Editing a nanobody against a DUF4287 domain-containing protein

The starting design was a 122-residue nanobody (VHH) sitting against helices and loops of a DUF4287 domain-containing protein from Actinomycetes. None of these binders was made or tested, so all structures and binding effects are predictions.

Target sequence: MEGSIRTRSGSVTGMTEPVKGPASYFPSIEQKYGRPIAEWQTVIRSSDLTKHKELVDWLKGEYGMGHGHANALVKHTLDEDAAG

Starting nanobody: QVQLQESGGGLVQPGGSLRLSCAASGYTYNYISDNWVRQAPGEGREWVSGINRSGTRTYYADSVKGRFTIARDNVKNTLYLLMDSLKSDDTAVYYCARGDPFPYPTRIKTYWGQGTQVTVSS

In silico complex, binder last:
């Protein structure tokens, strides 16, 4: 790779549109925290917490996760478990 | 500080069974789950099974579902892995872990045992 300056497009952050599904956040979650979604889901499922708000608050507090990311992970995981 | 010690590994034929134990001693202030993780020769670590702190929920990797059972005896402070229908692919060093079983920089330390060898061979 060359030594040129990589320019980040500024349009990928600050989305205000309704969440169309939690999977839309997954690339940014994996990029920011460096951990696959499957591992996040395993950790969520292994906890004693069962309610959406509890899980979101826990991810934010223990892992420093942003609210939108935590909300997407928890929603996806709980929806997946409810469908099964 | 908690210390974890695995036992119960050994050599077993395909289709056989083993029960692994992980005795916990010492103090554990805060943790999310207890887990079994294995590492086969020349491979990275593979999460196998977990149980939450209260013991109300258990989870398994797809590769072991229906063959392995995780359990915990809170009186003895001992974690178990009951392994049935063992296959050669199950050959590995098995570790117990208290805390998040995946590599990640977190505030809460994960504690690991020393491992016990399971060898499935005819």
């Amino acid at each position: 790779m060359e030594g040129s300056i990589r320019t980040r497009s500024g349009s990928v952050t600050g989305m205000t549109e309704p969440v169309k599904g939690p999977a839309s956040y997954f690339p940014s979650i994996e990029q920011k925290y460096g951990r696959p979604i499957a591992e996040w889901q395993t950790v969520i499922r292994s906890s004693d917490l069962t309610k959406h708000k509890e899980l979101v608050d826990w991810l934010k507090g223990e892992y420093g996760m942003g609210h939108g990311h935590a909300n997407a992970l928890v929603k996806h995981t709980l929806d997946e478990d409810a469908a099964g | 500080q908690v210390q974890l010690q695995e036992s119960g590994g050994g050599l077993v034929q395909p289709g056989g069974s083993l029960r692994l134990s992980c005795a916990a001693s010492g103090y554990t202030y805060n943790y999310i789950s207890d887990n079994w993780v294995r590492q086969a020769p020349g491979e990275g670590r593979e999460w196998v099974s977990g149980i939450n702190r209260s013991g109300t929920r258990t989870y398994y990797a797809d590769s072991v579902k229906g063959r392995f059972t995780i359990a915990r005896d809170n009186v003895k402070n001992t974690l178990y892995l009951l392994m049935d229908s063992l296959k050669s692919d199950d050959t590995a060093v098995y570790y117990c872990a208290r805390g998040d079983p995946f590599p990640y920089p977190t505030r809460i330390k994960t504690y690991w045992g020393q491992g016990t060898q399971v060898t499935v061979s005819s």

Numbering is sequential along each chain, with no antibody scheme applied. In the binder's CDR2, Asn52 and Ser54 hydrogen-bonded to target Asp48, while Arg57 and Tyr59 bonded to the nearby target backbone. In CDR3, Asp100 formed a salt bridge with target Arg35, Phe102 lay against a helix, and Tyr104 met a largely aromatic patch. Binder Ile32 and framework Trp47 rested on target Trp58 and Thr42, respectively. Each candidate was built from and compared with the parent, meaning the best design so far.

1. Arg57→Leu/Phe102→Tyr was predicted to make a far poorer binder than the parent. Arg57 had hydrogen-bonded to the backbone of target Arg45 and Ser47, which a leucine side chain cannot do, and Phe102 had covered target Glu39, Thr42 and Val43. The candidate could not be placed reliably, and either edit may have been responsible.

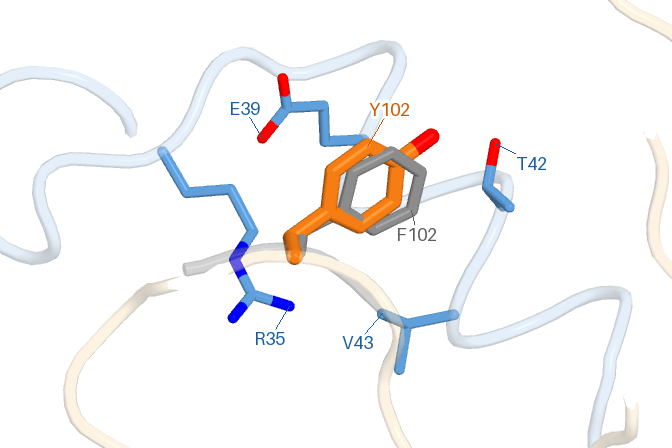
Binder Phe102→Tyr beside target Arg35, Glu39, Thr42 and Val43, with the old side chain gray, the new one orange and target residues blue. These views use one predicted model apiece and draw its polar contacts as dashes; the text counts only contacts that most of the models share.

2. The Ser54→Lys/Tyr59→Glu variant lost much of its predicted affinity. Ser54 had bonded to target Asp48, while Tyr59 had bonded to the backbone of target Arg45 and leaned on target Arg45 and Ser46. Both new charges looked complementary on paper, but no dependable pose emerged, and the old contacts did not explain the loss.

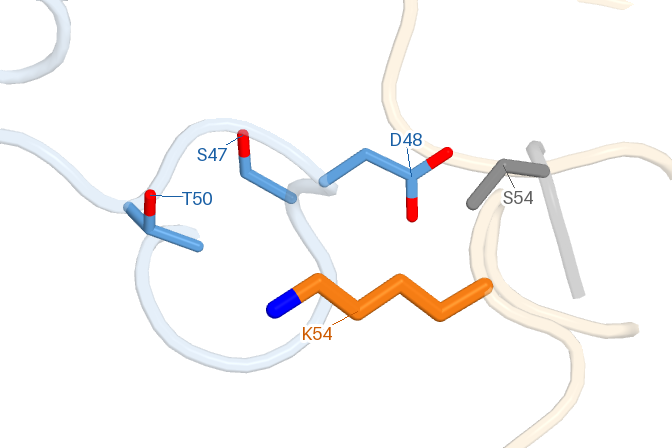
Binder Ser54→Lys near target Ser47, Asp48 and Thr50.

3. For Asp100→Leu/Tyr104→Phe, the predicted outcome was a loss of affinity. Leucine could not reproduce Asp100's salt bridge to target Arg35 or its hydrogen bond to target Tyr63, a plausible cost. However, Tyr104 lost its hydroxyl at the same time, and the new contacts were uncertain.

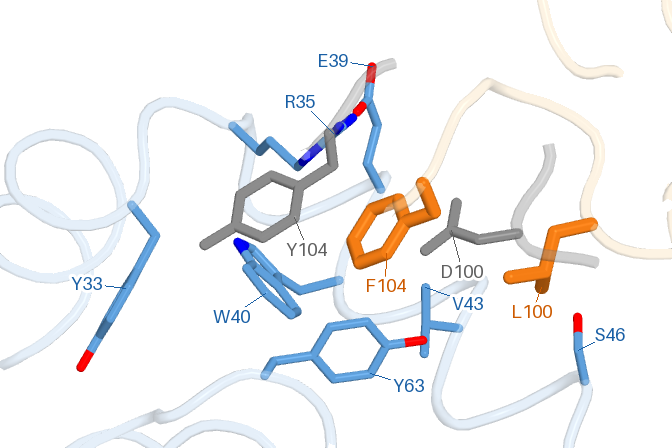
Binder Asp100→Leu/Tyr104→Phe among target residues including Tyr33, Arg35, Trp40 and Tyr63.

4. Compared with the parent, the binder carrying Ser33→Asp/Tyr59→Asn showed a large loss of computed affinity. Ser33 had only grazed target Ser46, which Tyr59 also touched. Placing a charge there while removing the aromatic ring may have been costly, though there was no trustworthy pose to check.

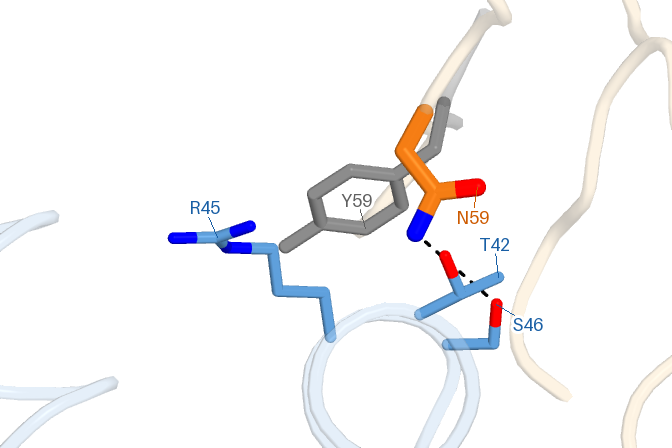
Binder Tyr59→Asn with target Thr42, Arg45 and Ser46.

5. With Ser54→Arg/Arg57→Leu, modelled target engagement was sharply reduced, and the binder's placement was unclear. This was the second large loss involving leucine at 57, suggesting that Arg57's bonds to the target backbone mattered, although that edit was never made alone.

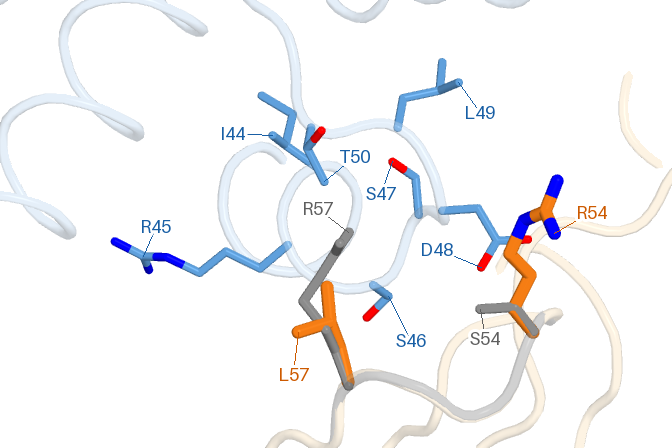
Binder Ser54→Arg/Arg57→Leu, overlaid on the parent's pose, along target Ile44 to Thr50.

6. Ser54→Arg/Asp100→Glu was predicted to leave the binder far weaker than the parent. Glutamate keeps the charge but adds a methylene, which might have misaligned the bonds Asp100 made to target Arg35 and Tyr63. With two edits and no reliable structure, that remained an inference.

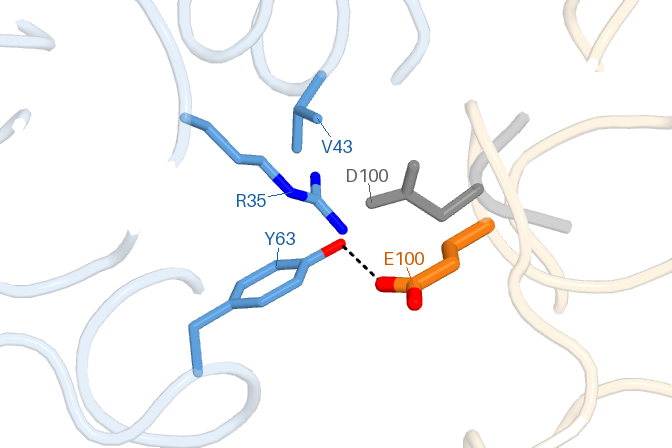
Binder Asp100→Glu beside target Arg35, Val43 and Tyr63.

7. The Ser33→Thr/Thr106→Leu variant lost predicted affinity. In the parent, Ser33 brushed target Ser46 and Thr106 rested on target Tyr63. Both replacements added bulk, so crowding was possible, but the model was too uncertain to show it.

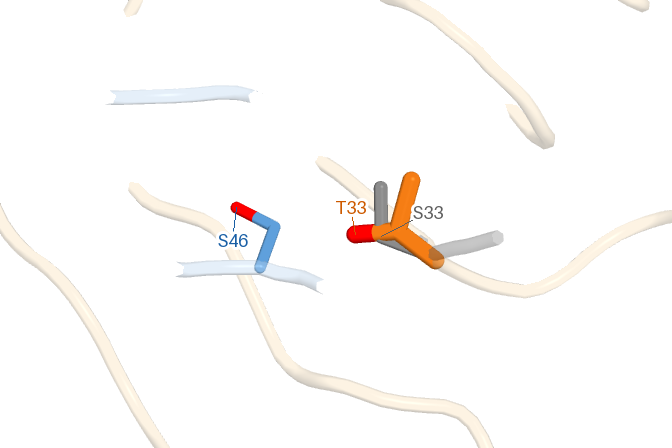
Binder Ser33→Thr, overlaid on the parent's pose, next to target Ser46.

8. For Tyr59→Glu/Tyr104→Leu, the prediction was a gain of affinity, and this candidate became the parent. Glu59 still lay against target Arg45 but gave up tyrosine's hydrogen bond and its contact with target Ser46. Leu104 kept target Arg35 and Tyr63 while releasing target Tyr33 and Trp40, and binder Arg57 gained packing against target Arg45. An acid near arginine and a compact hydrophobe may have fitted better, though Glu59 showed no salt bridge. Glu59 had also appeared in candidate 2, so it did not guarantee a gain.

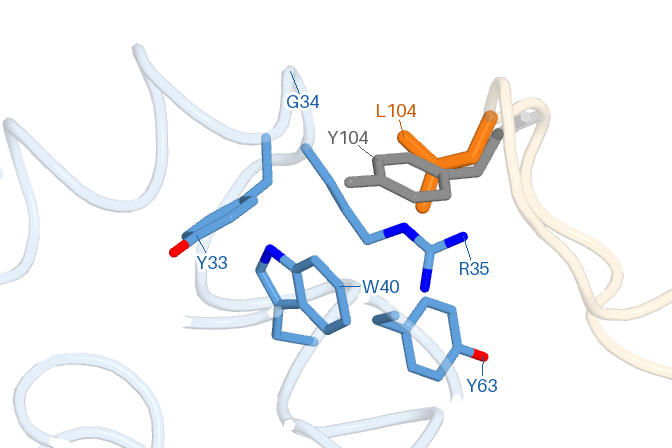
Binder Tyr104→Leu with target Tyr33, Gly34, Arg35, Trp40 and Tyr63.

9. Relative to the new parent, the binder carrying Thr28→Gly/Ile32→Asn showed a steep drop in computed affinity. Thr28 had made no lasting contact, whereas Ile32 had packed against target Val43 and Trp58. No clear pose resulted. Glycine may have loosened CDR1 just as the loop gave up a hydrophobic side chain.

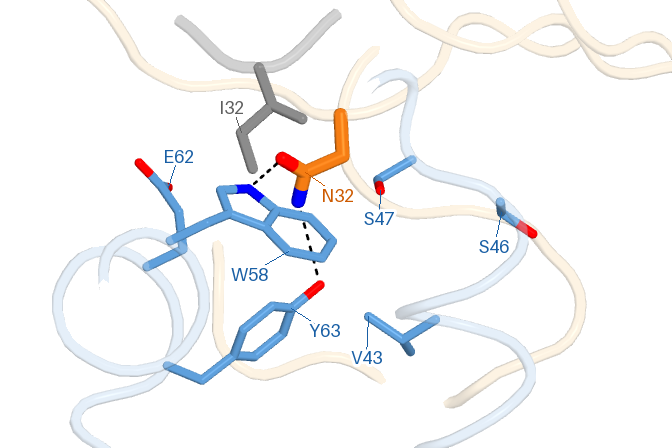
Binder Ile32→Asn near target residues including Val43, Ser47 and Trp58.

10. With Glu59→Tyr/Leu104→Phe, predicted engagement fell far below the parent's, and the new contacts could not be assigned. Glu59 had touched target Arg45, and Leu104 target Arg35 and Tyr63. Restoring both rings nearly reversed candidate 8, which supported the Glu59 and Leu104 pair without separating their roles.

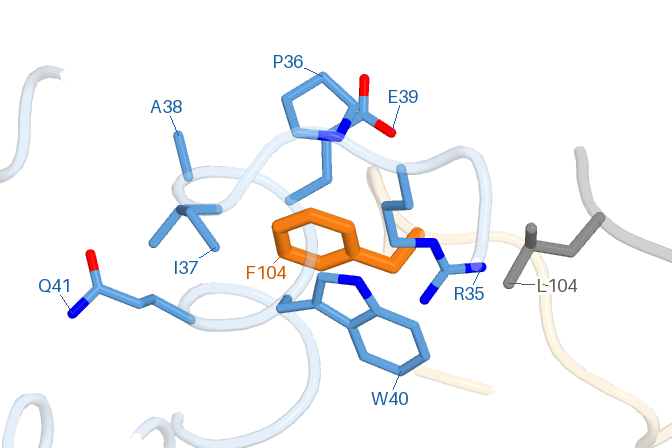
Binder Leu104→Phe, overlaid on the parent's pose, with target Arg35 to Gln41.

11. Ser54→Arg/Pro105→Arg was predicted to give a better binder, and both edits were carried forward. Arg54 kept the backbone hydrogen bond to target Asp48 and added packing and a salt bridge with it. Position 105 had no steady contact before or after, but binder Asp100 gained packing against target Tyr63. The salt bridge was an attractive explanation, yet Arg54 had also been in candidates 5 and 6. Any benefit probably depended on the surrounding sequence, and removing proline may have helped CDR3 settle.

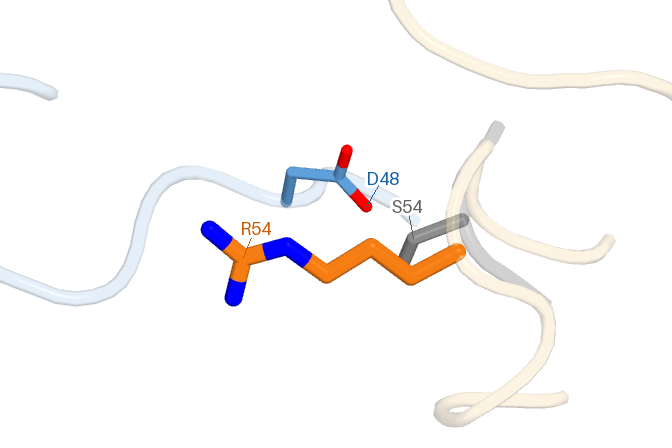
Binder Ser54→Arg beside target Asp48.

12. The Ser33→Asp/Arg53→Phe variant lost a great deal of modelled affinity and had no dependable pose. Arg53 had held target Asp48 through a backbone hydrogen bond and a salt bridge, and Ser33 had sat against target Ser46. Removing a positive charge and adding a negative one probably suited this acidic spot poorly.

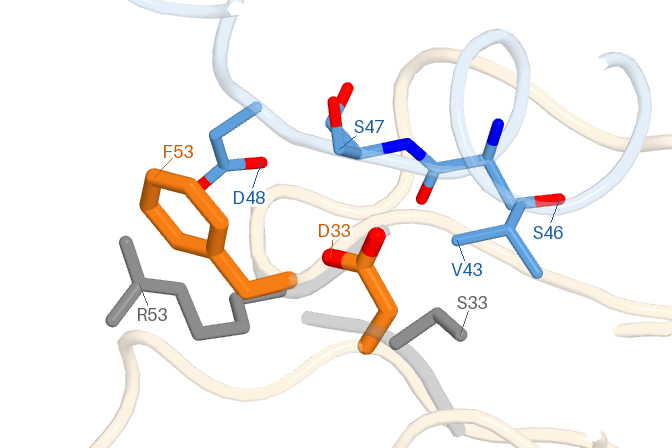
Binder Ser33→Asp/Arg53→Phe, overlaid on the parent's pose, near target Val43, Ser46, Ser47 and Asp48.

13. For Ile32→Met/Asn52→Thr, the computed outcome was a large loss of affinity. Ile32 had touched target Val43, Ser47 and Trp58. Asn52 had bonded to target Asp48 and, backbone to backbone, to target Ser46. Threonine's shorter reach or methionine's flexibility could have disturbed this arrangement, but the new geometry was unresolved.

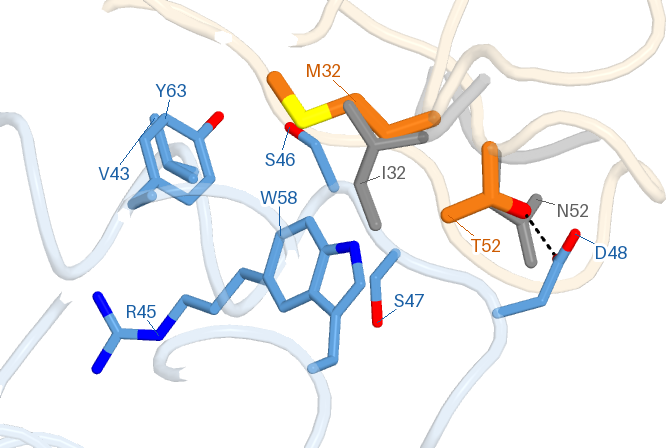
Binder Ile32→Met/Asn52→Thr among target residues including Ser46, Ser47, Asp48 and Trp58.

14. Compared with the parent, the binder carrying Asn30→Asp/Ile32→Asn gained predicted affinity and took its place. Asn32 lost isoleucine's contact with target Val43 but stayed against target Ser47 and Trp58, adding a hydrogen bond to that serine. Position 30, previously without steady contact, now put a negative charge near target Glu62, which would normally be unfavorable and did not explain the gain. The new hydrogen bond may have helped, although Asn32 had fared badly in candidate 9, with a different partner edit and parent.

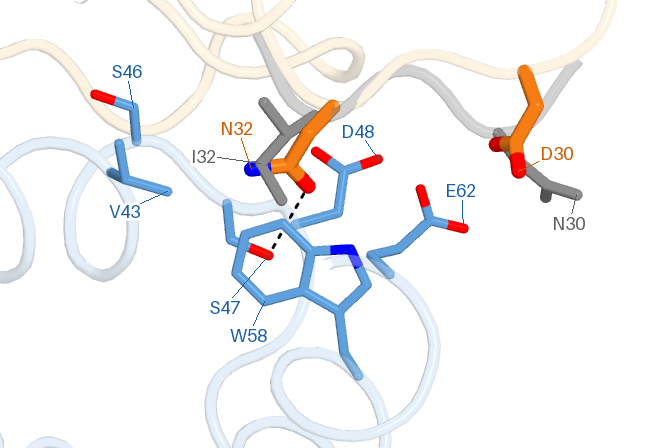
Binder Asn30→Asp/Ile32→Asn with target residues including Ser47, Trp58 and Glu62.

15. With Asn32→Tyr/Leu104→Tyr, expected engagement was greatly reduced. The edits replaced the amide that bonded to target Ser47 and the leucine lying on target Arg35 and Tyr63. Two large rings may have been hard to accommodate in this parent, though no reliable pose confirmed it.

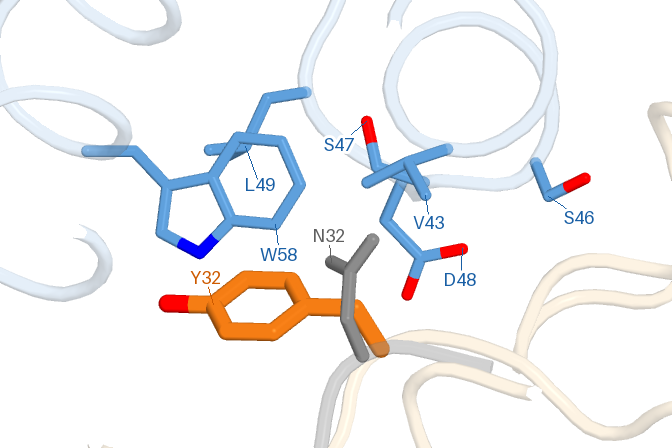
Binder Asn32→Tyr near target residues including Val43, Ser47 and Trp58.

16. Phe102→Tyr/Arg105→Gln was predicted to make a far poorer binder, so the parent stood. Tyr102 kept phenylalanine's backbone hydrogen bond to target Arg35 and its packing against target Arg35, Glu39, Thr42 and Val43. Gln105 even gained a hydrogen bond to the backbone of target Tyr33, so the contacts did not explain the loss. Partly burying a hydroxyl might have been costly, consistent with candidate 1, but so might losing Arg105's charge.

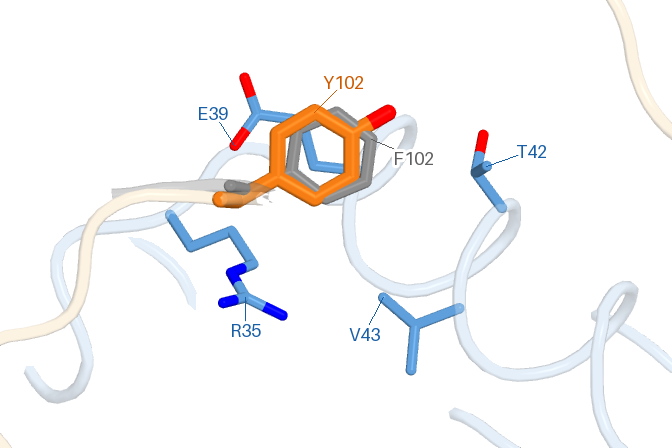
Binder Phe102→Tyr against target Arg35, Glu39, Thr42 and Val43.

The best design overall was candidate 14, carrying Asn30→Asp/Ile32→Asn/Ser54→Arg/Tyr59→Glu/Tyr104→Leu/Pro105→Arg. It was predicted to bind far better than the starting design, with moderate confidence in its modelled interface.

Final nanobody: QVQLQESGGGLVQPGGSLRLSCAASGYTYDYNSDNWVRQAPGEGREWVSGINRRGTRTEYADSVKGRFTIARDNVKNTLYLLMDSLKSDDTAVYYCARGDPFPLRTRIKTYWGQGTQVTVSS

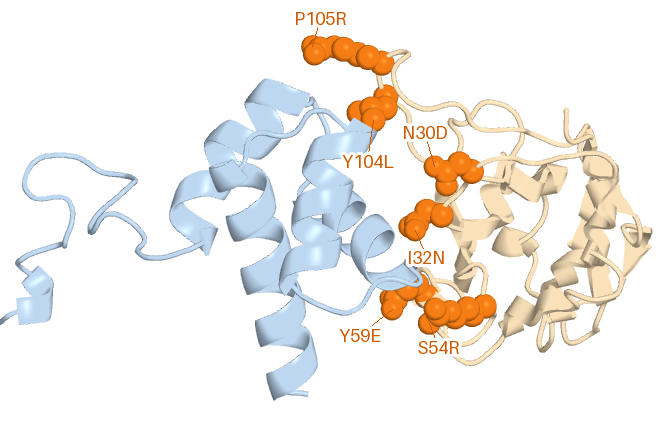
The whole final complex, with the target pale blue, the binder pale orange and side chains that differ from the start as orange spheres.

Around the target's Ser47 to Thr50 loop, the predictions favored hydrogen-bond donors and positive charge. Binder Asn52, Arg53 and Arg54 converged on target Asp48, Arg57 bonded to the target backbone, and Asn32 offered a small polar group to target Ser47 while touching target Trp58. Across the rest of the site, they favored a short acid at binder position 100 for target Arg35 and Tyr63, phenylalanine at 102 against the helix, and leucine at 104 paired with glutamate at 59. Binder Ser33, Trp47 and Ile108 supplied further packing.

The predictions disfavored candidates that put hydrophobic residues at binder positions 53, 57 or 100, enlarged Ser33, added a hydroxyl to Phe102, or returned a ring to 104 once leucine was there. Every edit came paired, and Asn32, Arg54 and Glu59 each appeared in both gains and losses, so these preferences are best treated as combinations and rechecked in any new parent.